The target is a putative Fis-like DNA-binding protein from Gammaproteobacteria: MNTAEALMADAPIELTSPITEPTPAASQNQSLRDCVEQAMSNYFKHLDGQSVSAVYDLVMAEVEAPMLEVVMKYTRHNQTKAAQVLGLNRGTLRKKLKQYGLL

The starting binder is an antibody Fv: VH: QVQLQESGPGLVKPSETLSLTCTVSGGSIISSGDSWGWIRQPPGKGLEWIGSINPFLIASYNPSLKSRVTISVDTSKNQFSLKMNSMTAADTAVYYCARVLLRVTSDGTIIPIHALDYWGQGTLVTVSS VL: QSALTQPPSVSGAPGQRVAISCTGSSANLEFNRPIHWYQQLPRTAPKLLIYGKDNRPSGVPDRFSGSQSGTSASLVITGLQPEDEADYFCQSLIDARGDFVFGTGTKVTVL

The predicted pose of the binder on its target:
């Protein structure tokens, strides 16, 4: 039994955590696919009949912005190399970078 | 027009937990597609971001405060809340809630901005024994 | 809080031009992210004054303008008026998660 399990056993987290309480974003066993599914399922669960639009742009912004930022850092802001890494043509990459305030 | 109003105690004893609620009217927290944040300002000092909660109800926190801060949403009341543990005199400040406008359209292009376009009036929280 | 540096104060006579700088002081401003400006009149909540580089919300006079180059930005007030006496803060994102930071603040005094 490690220290993390002992701390979790002593905390009444379930009693103090409403269903909307944020959870840590990452676990080593959680795939990107699982993260997206969980976020979207939680979002629709809480809408409870409210009208929504533009969810595609909302979700894509949450995924594309960090992806572009990480690749640009990895390539030291070299747009040609970043486009190659992402499999995008350079014009498409530049348009997306402008869209997310990364250019 | 979106309006935000902070509510909660104005006086907190040292080591206790601050609990503040922001009531949003004229807009929906969950369906707006924006984030919602807490900011504080010690008297005579600058503004400090405490944390924000995004449209997917995932919170991000200022690293210097993260260990003792929790932000949550009550969608049925259209409210979001701040809990801050282990209060000290250094936490005496005016506390604001605000909407974080995530995107605007400019010349036909959607641009992410993350600007705070609506603020509550602020509530003074004093930490005193 | 210390990521964006602003001068502590600037002053000018009515009708003059003043400028307030906002400069990144950390590696977390690696990108050309938009810097926003807020006006805080005495004993009131901050108000969004300029967003993006140079966009004014409805109701903000055109004597307020912004500019940005790299990790530095400037707020310019032309035709300075007594009601412009306030504290001014810049703000920008510091990561893709939506975390942001404010500038240290600048008091504008109208002489």
């Amino acid at each position: 039994m490690n220290t993390a399990e002992a701390l979790m056993a002593d905390a009444p987290i379930e009693l103090t955590s409403p269903i909307t309480e944020p959870t840590p974003a990452a676990s080593q066993n959680q795939s990107l696919r699982d993260c997206v599914e969980q976020a979207m399922s939680n979002y629709f669960k809480h809408l409870d009949g409210q009208s929504v639009s533009a969810v595609y742009d909302l979700v894509m912004a949450e995924v594309e912005a960090p992806m572009l930022e990480v690749v640009m850092k990895y390539t030291r802001h070299n747009q040609t190399k970043a486009a190659q890494v992402l499999g995008l043509n350079r014009g498409t990459l530049r348009k997306k970078l402008k869209q997310y305030g990364l250019l | 027009q979106v309006q935000l109003q902070e509510s909660g105690p104005g006086l907190v004893k040292p080591s206790e937990t601050l609990s503040l609620t922001c009531t949003v009217s004229g807009g929906s927290i969950i369906s707006s597609g924006d984030s919602w944040g807490w900011i504080r300002q010690p008297p005579g000092k600058g503004l400090e971001w405490i944390g924000s909660i995004n449209p997917f109800l995932i919170a991000s926190y200022n690293p210097s405060l993260k260990s003792r801060v929790t932000i949550s949403v009550d969608t049925s009341k259209n409210q979001f809340s701040l809990k801050m543990n282990s209060m000290t005199a250094a936490d005496t400040a005016v506390y604001y809630c605000a909407r974080v406008l995530l995107r605007v359209t400019s010349d036909g292009t959607i641009i992410p901005i993350h600007a705070l376009d609506y603020w509550g009036q602020g509530t003074l929280v004093t930490v005193s024994s | 809080q210390s990521a964006l540096t602003q001068p502590p104060s600037v002053s000018g006579a009515p009708g003059q031009r003043v400028a307030i700088s906002c400069t990144g002081s950390s590696a977390n401003l690696e990108f050309n992210r938009p810097i926003h400006w807020y006006q805080q009149l005495p004993r009131t909540a901050p108000k969004l004054l300029i967003y993006g580089k140079d966009n004014r919300p409805s109701g903000v006079p055109d004597r307020f303008s912004g500019s940005q180059s790299g990790t530095s930005a400037s707020l310019v007030i032309t035709g300075l008026q007594p009601e412009d006496e306030a504290d001014y803060f810049c703000q920008s994102l510091i990561d893709a998660r939506g975390d942001f930071v404010f500038g240290t603040g600048t008091k504008v005094t109208v002489l």

The site is largely helical. The heavy chain covers a patch around target Tyr43, Leu58 and Glu62, while the light chain meets Glu69, His77 and the target's C-terminus. Numbering is sequential along each chain, and residues without a heavy-chain or light-chain label belong to the target. All structures and binding effects here are computed, not measured.

## Light-chain N32K/R33K

Problem: In CDR-L1, light-chain Asn32 hydrogen-bonds to the Leu103 backbone, and light-chain Arg33 forms a salt bridge with Glu69. What do two lysines do?

Solution: Computed binding goes down. No reliable pose emerges, so contacts cannot explain why.

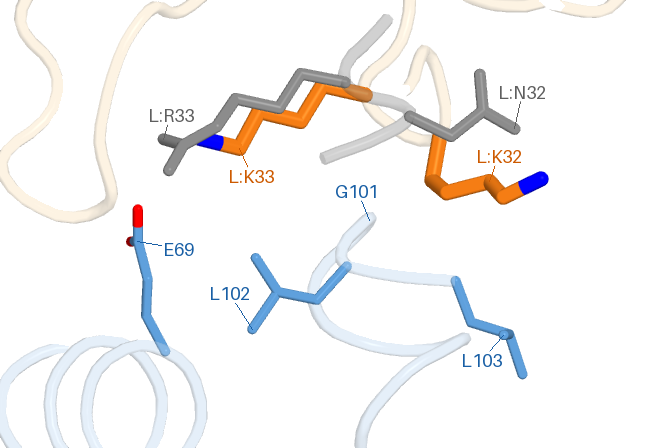
Light-chain N32K/R33K near Glu69 and Leu103, with old side chains gray, new ones orange and target residues blue. The close-ups each come from a single predicted structure, whose polar contacts are dashed; only those that persist from model to model count as bonds in the text.

## Heavy-chain S35Y, light-chain D95N

Problem: Heavy-chain Ser35 (CDR-H1) has no stable partner, and light-chain Asp95 (CDR-L3) grazes Glu69. How do tyrosine and asparagine compare?

Solution: This mutant is a far better predicted binder and becomes the baseline. The tyrosine lies against Glu62 and hydrogen-bonds to it, while the asparagine still grazes Glu69. The pose shifts, and heavy-chain Phe56 loses a backbone bond to Asn42. Longer reach, reduced charge repulsion or both may explain the gain.

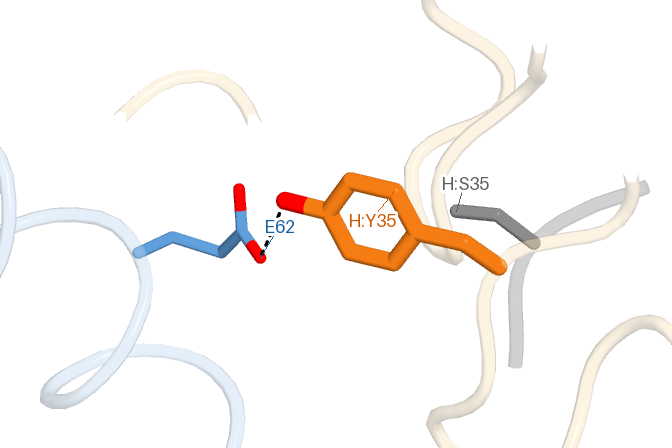
Heavy-chain S35Y beside Glu62.

## Heavy-chain S31T/Y35A

Problem: Heavy-chain Ser31 skims the Gln50 loop, and heavy-chain Tyr35 bonds to Glu62. What follows from threonine and alanine?

Solution: Computed binding drops sharply. Threonine meets Gln50 and Val52, but probably cannot compensate for alanine losing Glu62.

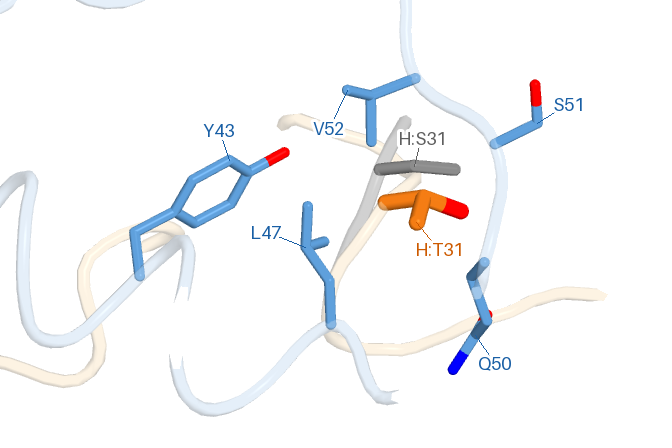
Heavy-chain S31T near Gln50 and Val52.

## Heavy-chain Y35R, light-chain F31Y

Problem: Heavy-chain Tyr35 holds Glu62, while light-chain Phe31 nestles among Glu69, Met72, Lys73, His77 and Leu102. How do arginine and tyrosine fare?

Solution: The mutant underperforms in silico. Arginine forms a salt bridge with Glu62, but the new tyrosine keeps only His77 and Leu102. Its hydroxyl may fit poorly in that niche.

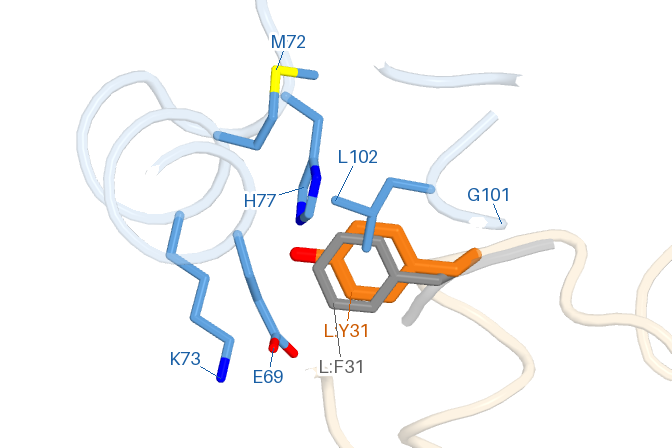
Light-chain F31Y among Met72, His77 and Leu102.

## Heavy-chain I111F, light-chain N32L

Problem: Heavy-chain Ile111 (CDR-H3) rests on Gln99, and light-chain Asn32 brushes Gly101 and Leu103. What about phenylalanine and leucine?

Solution: The pair is predicted to weaken binding. Phenylalanine adds Lys98, while leucine finds no lasting partner. These small changes leave the cause unclear.

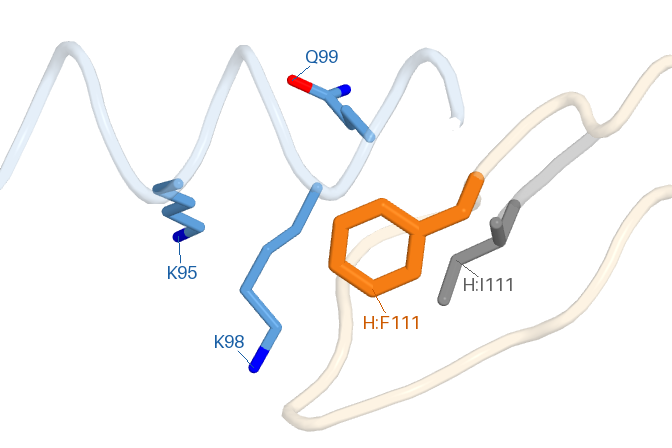
Heavy-chain I111F beside Lys98 and Gln99.

## Heavy-chain F56V, light-chain E30S

Problem: Heavy-chain Phe56 (CDR-H2) contacts Ala39, Tyr43, Leu58, Val59 and Glu62. Light-chain Glu30 touches Lys73 and hydrogen-bonds to His77. What happens when both shrink?

Solution: Binding becomes less likely, by the model. In a shifted pose, valine retains only Tyr43, and serine only a backbone bond to His77. Lost packing is a plausible cause.

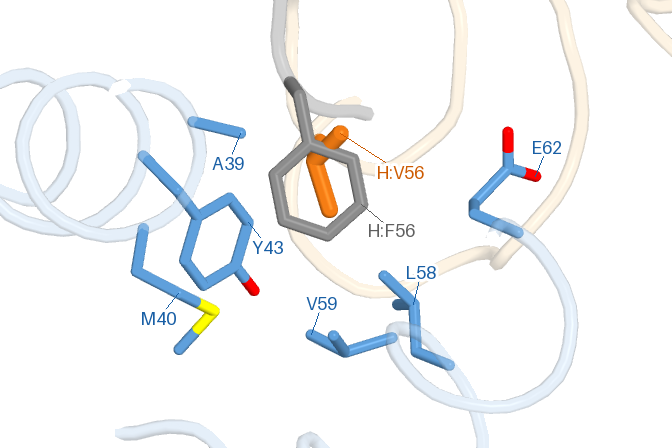
Heavy-chain F56V near Tyr43, Leu58 and Val59.

## Light-chain R33Y/N95D

Problem: Light-chain Arg33 pairs with Glu69, which light-chain Asn95 only brushes. What do tyrosine and a restored aspartate change?

Solution: Computed binding stays about level, and the baseline stands. Aspartate still brushes Glu69. Tyrosine hydrogen-bonds to Glu69 and leans on Gly101 and Leu102, perhaps offsetting the lost salt bridge.

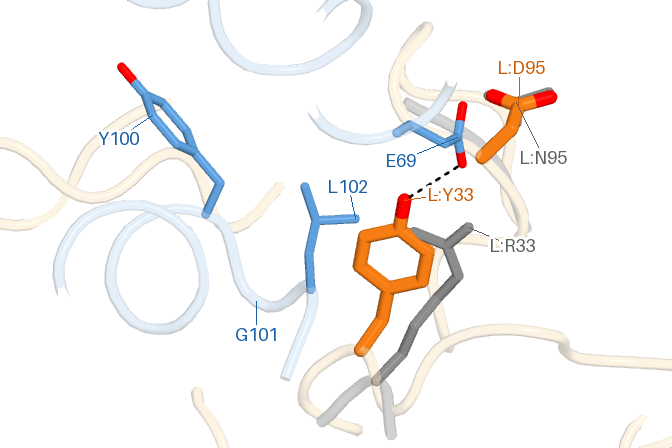
Light-chain R33Y/N95D near Glu69, Gly101 and Leu102.

## Heavy-chain F56I, light-chain E30K

Problem: Heavy-chain Phe56 covers the Tyr43 patch, and light-chain Glu30 meets Lys73 and His77. How do isoleucine and a charge reversal perform?

Solution: The result is a poorer predicted binder. The pose moves, isoleucine misses Ala39 and Val59, and lysine touches His77 without hydrogen bonding. Either loss could contribute.

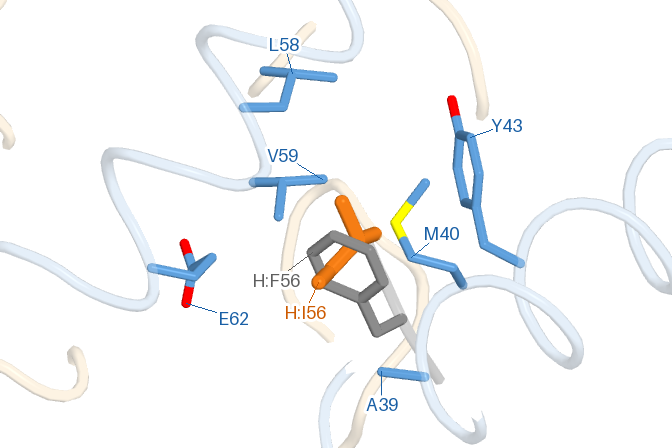
Heavy-chain F56I among Tyr43, Leu58 and Glu62.

## Heavy-chain I111L, light-chain F31D

Problem: Heavy-chain Ile111 contacts Gln99, and light-chain Phe31 fills the Met72 niche. What do leucine and aspartate bring?

Solution: Computed binding falls steeply. Leucine only grazes Gln99, and aspartate makes no lasting contact. A short, charged group probably cannot replace the ring's nonpolar surface, especially beside acidic Glu69.

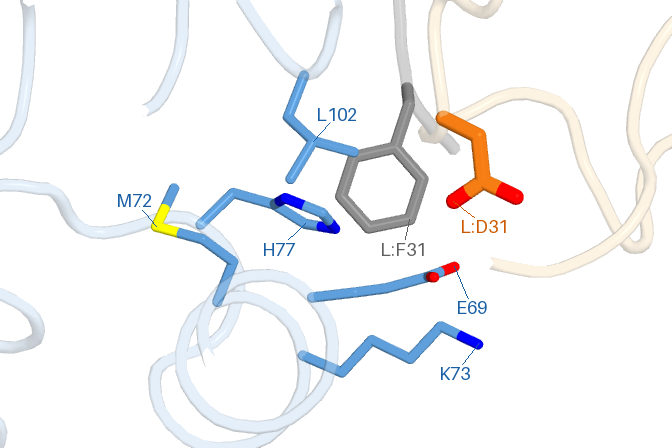
Light-chain F31D near Glu69, Met72 and Leu102.

## Heavy-chain I30T/F56E

Problem: Heavy-chain Ile30 lies against Tyr43 and Leu47, and heavy-chain Phe56 also contacts Tyr43. What if both become polar?

Solution: The mutant is far less likely to bind, by the model. It has no dependable pose, so the loss of hydrophobic packing is only a guess at the cause.

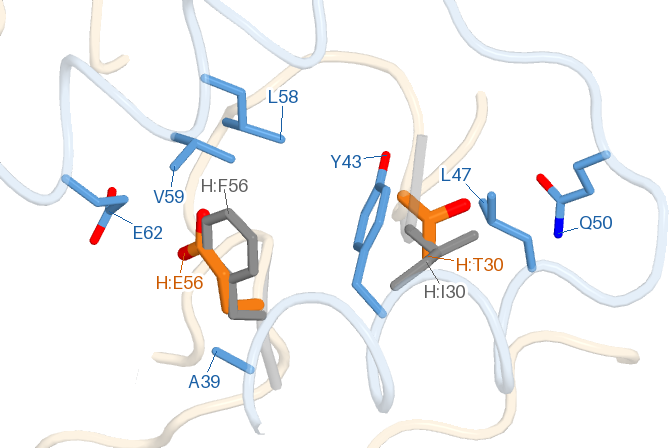
Heavy-chain I30T/F56E laid onto the baseline pose, near Tyr43, Leu47 and Leu58.

## Light-chain F31S/N32S

Problem: Light-chain Phe31 occupies the Met72 niche, while light-chain Asn32 skims Gly101 and Leu103. How do two serines compare?

Solution: They underperform badly in silico. The pose shifts and light-chain Ser32 bonds to the Leu103 backbone, but light-chain Ser31 loses the ring's contacts, which likely matter more.

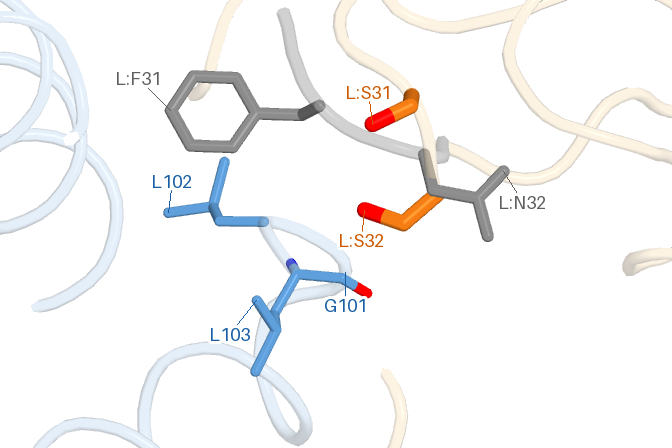
Light-chain F31S/N32S near Leu102 and Leu103, with the old binder laid onto the new pose.

## Heavy-chain L101M/P112Y

Problem: In CDR-H3, heavy-chain Leu101 has no regular target contact, and heavy-chain Pro112 rests on Tyr100. What do methionine and tyrosine do?

Solution: Computed binding goes up greatly, making this the baseline. The tyrosine spans Ala61 and Tyr100, and its backbone hydrogen-bonds to that of Gln99. Replacing proline frees a backbone NH, which may allow this pairing. Methionine stays off the target, though it could help indirectly.

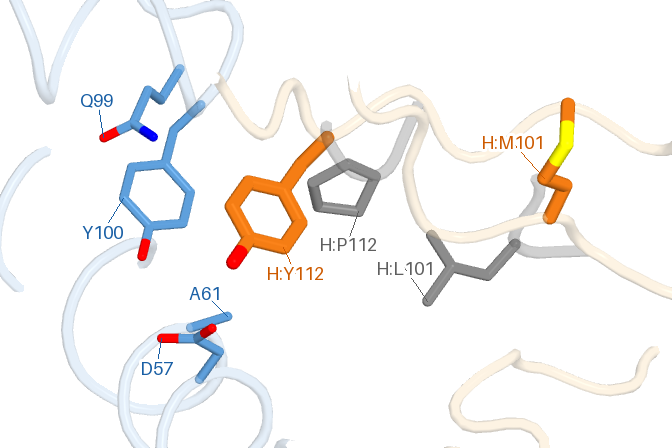
Heavy-chain L101M/P112Y with Ala61, Gln99 and Tyr100, the old binder laid onto the new pose.

## Heavy-chain R103L/Y112F

Problem: Heavy-chain Arg103 brushes Ala54, Asp57 and Leu58, while heavy-chain Tyr112 engages Ala61, Gln99 and Tyr100. What comes of removing a charge and a hydroxyl?

Solution: Binding is predicted to weaken. Phenylalanine preserves the tyrosine's contacts, and leucine meets Thr3. The pose shifts and heavy-chain Ile30 loses its backbone bond to Tyr43, but neither substitution is clearly responsible.

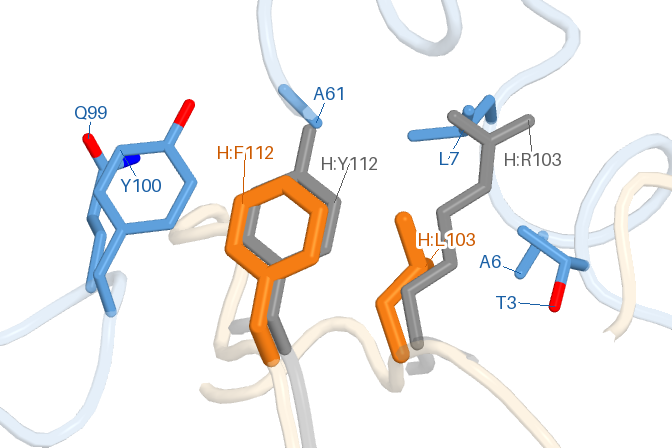
Heavy-chain R103L/Y112F with Thr3, Ala61 and Tyr100, the old binder laid onto the new pose.

## Heavy-chain F56P, light-chain F31H

Problem: Heavy-chain Phe56 sits on the Tyr43 patch, and light-chain Phe31 in the Met72 niche. How do proline and histidine fare there?

Solution: This is a far poorer predicted binder. Proline makes only a backbone bond to Asn42. Histidine keeps His77 and Leu102 and adds a backbone bond to Leu103. The new bonds apparently cannot replace broad nonpolar packing.

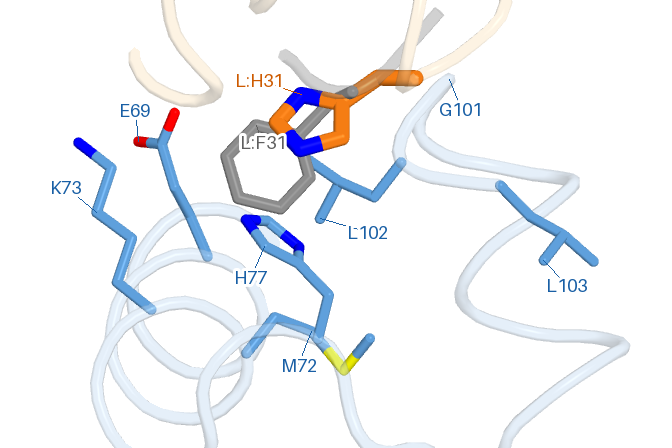
Light-chain F31H near His77, Leu102 and Leu103.

## Heavy-chain R103L, light-chain R33N

Problem: Heavy-chain Arg103 skims the Asp57 region, and light-chain Arg33 pairs with Glu69. What if both become neutral?

Solution: Computed binding declines. Leucine has no stable partner, and asparagine merely grazes Tyr100 and Gly101. Losing Glu69 may matter, though heavy-chain R103L also appears in another underperforming mutant.

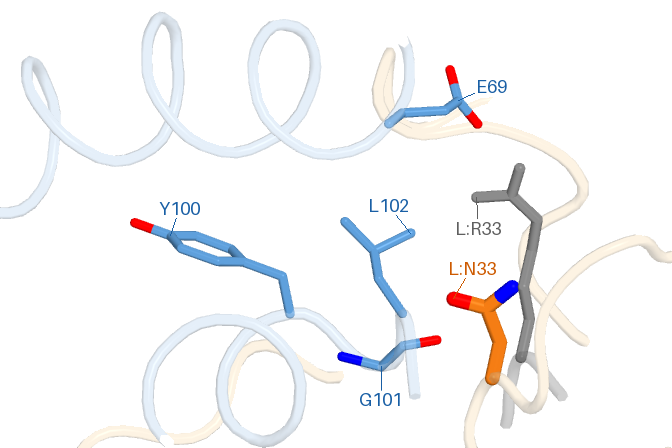
Light-chain R33N near Glu69, Tyr100 and Gly101.

## Heavy-chain L102F/I111V

Problem: Heavy-chain Leu102 lightly touches Leu58, and heavy-chain Ile111 brushes Lys98 and Gln99. What happens when one grows and the other shrinks?

Solution: Predicted binding is essentially unchanged, so the baseline stays. Phenylalanine settles against Leu58 and Ala61, while valine grazes Gln99. The contacts do not reveal why the extra packing brings no gain.

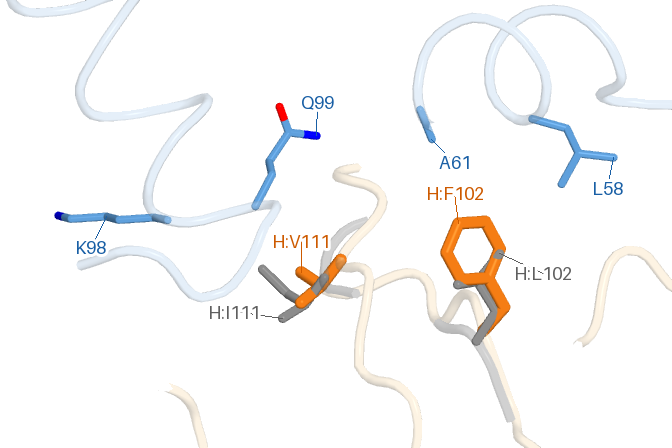
Heavy-chain L102F/I111V with Leu58, Ala61 and Gln99.

## Heavy-chain Y35F, light-chain N95F

Problem: Heavy-chain Tyr35 hydrogen-bonds to Glu62, and light-chain Asn95 skims Glu69. What does phenylalanine do at both positions?

Solution: The mutant underperforms by a wide margin in silico. Light-chain Phe95 gains Ala65, Tyr100 and Leu102, but Glu62 loses its bonds to heavy-chain positions 35 and 54. The missing hydroxyl is a likely cause, although the added light-chain bulk may contribute.

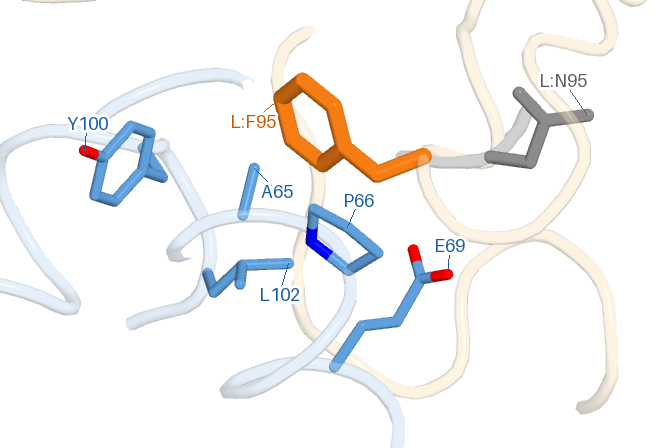
Light-chain N95F among Ala65, Tyr100 and Leu102.

## What this target wants

The best design carries heavy-chain S35Y/L101M/P112Y and light-chain D95N. It far outperforms the start in silico, with a confidently modelled interface.

Final sequence: VH: QVQLQESGPGLVKPSETLSLTCTVSGGSIISSGDYWGWIRQPPGKGLEWIGSINPFLIASYNPSLKSRVTISVDTSKNQFSLKMNSMTAADTAVYYCARVMLRVTSDGTIIYIHALDYWGQGTLVTVSS VL: QSALTQPPSVSGAPGQRVAISCTGSSANLEFNRPIHWYQQLPRTAPKLLIYGKDNRPSGVPDRFSGSQSGTSASLVITGLQPEDEADYFCQSLINARGDFVFGTGTKVTVL

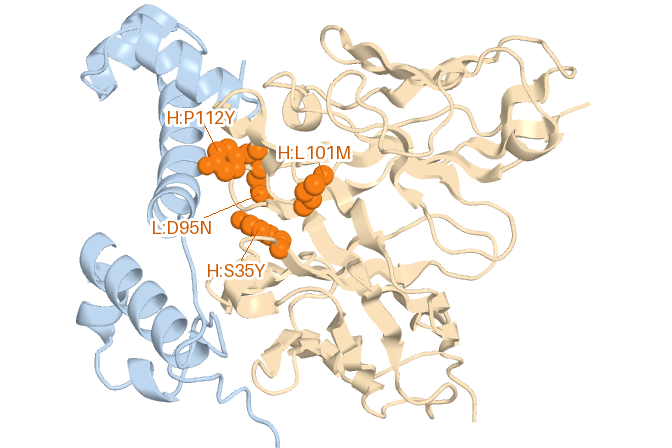
The final complex, with the target pale blue, the binder pale orange and the substituted side chains as orange spheres.

The predictions favor two phenylalanine anchors: heavy-chain Phe56 against Tyr43, Leu58 and Val59, and light-chain Phe31 among Met72, His77 and Leu102. Every mutant replacing either is a poorer predicted binder, though substitutions always come in pairs, so individual roles remain inferences.

They also favor long polar partners for the target's glutamates: heavy-chain Tyr35 for Glu62, and light-chain Arg33, or possibly tyrosine, for Glu69. At heavy-chain position 112, the preferred design places a tyrosine across Ala61 and Tyr100, with its backbone bonded to Gln99.

By the model, the things to avoid are making the anchors smaller or more polar, and leaving either glutamate without its side-chain partner. Extra contacts elsewhere do not make up for those losses in these predictions.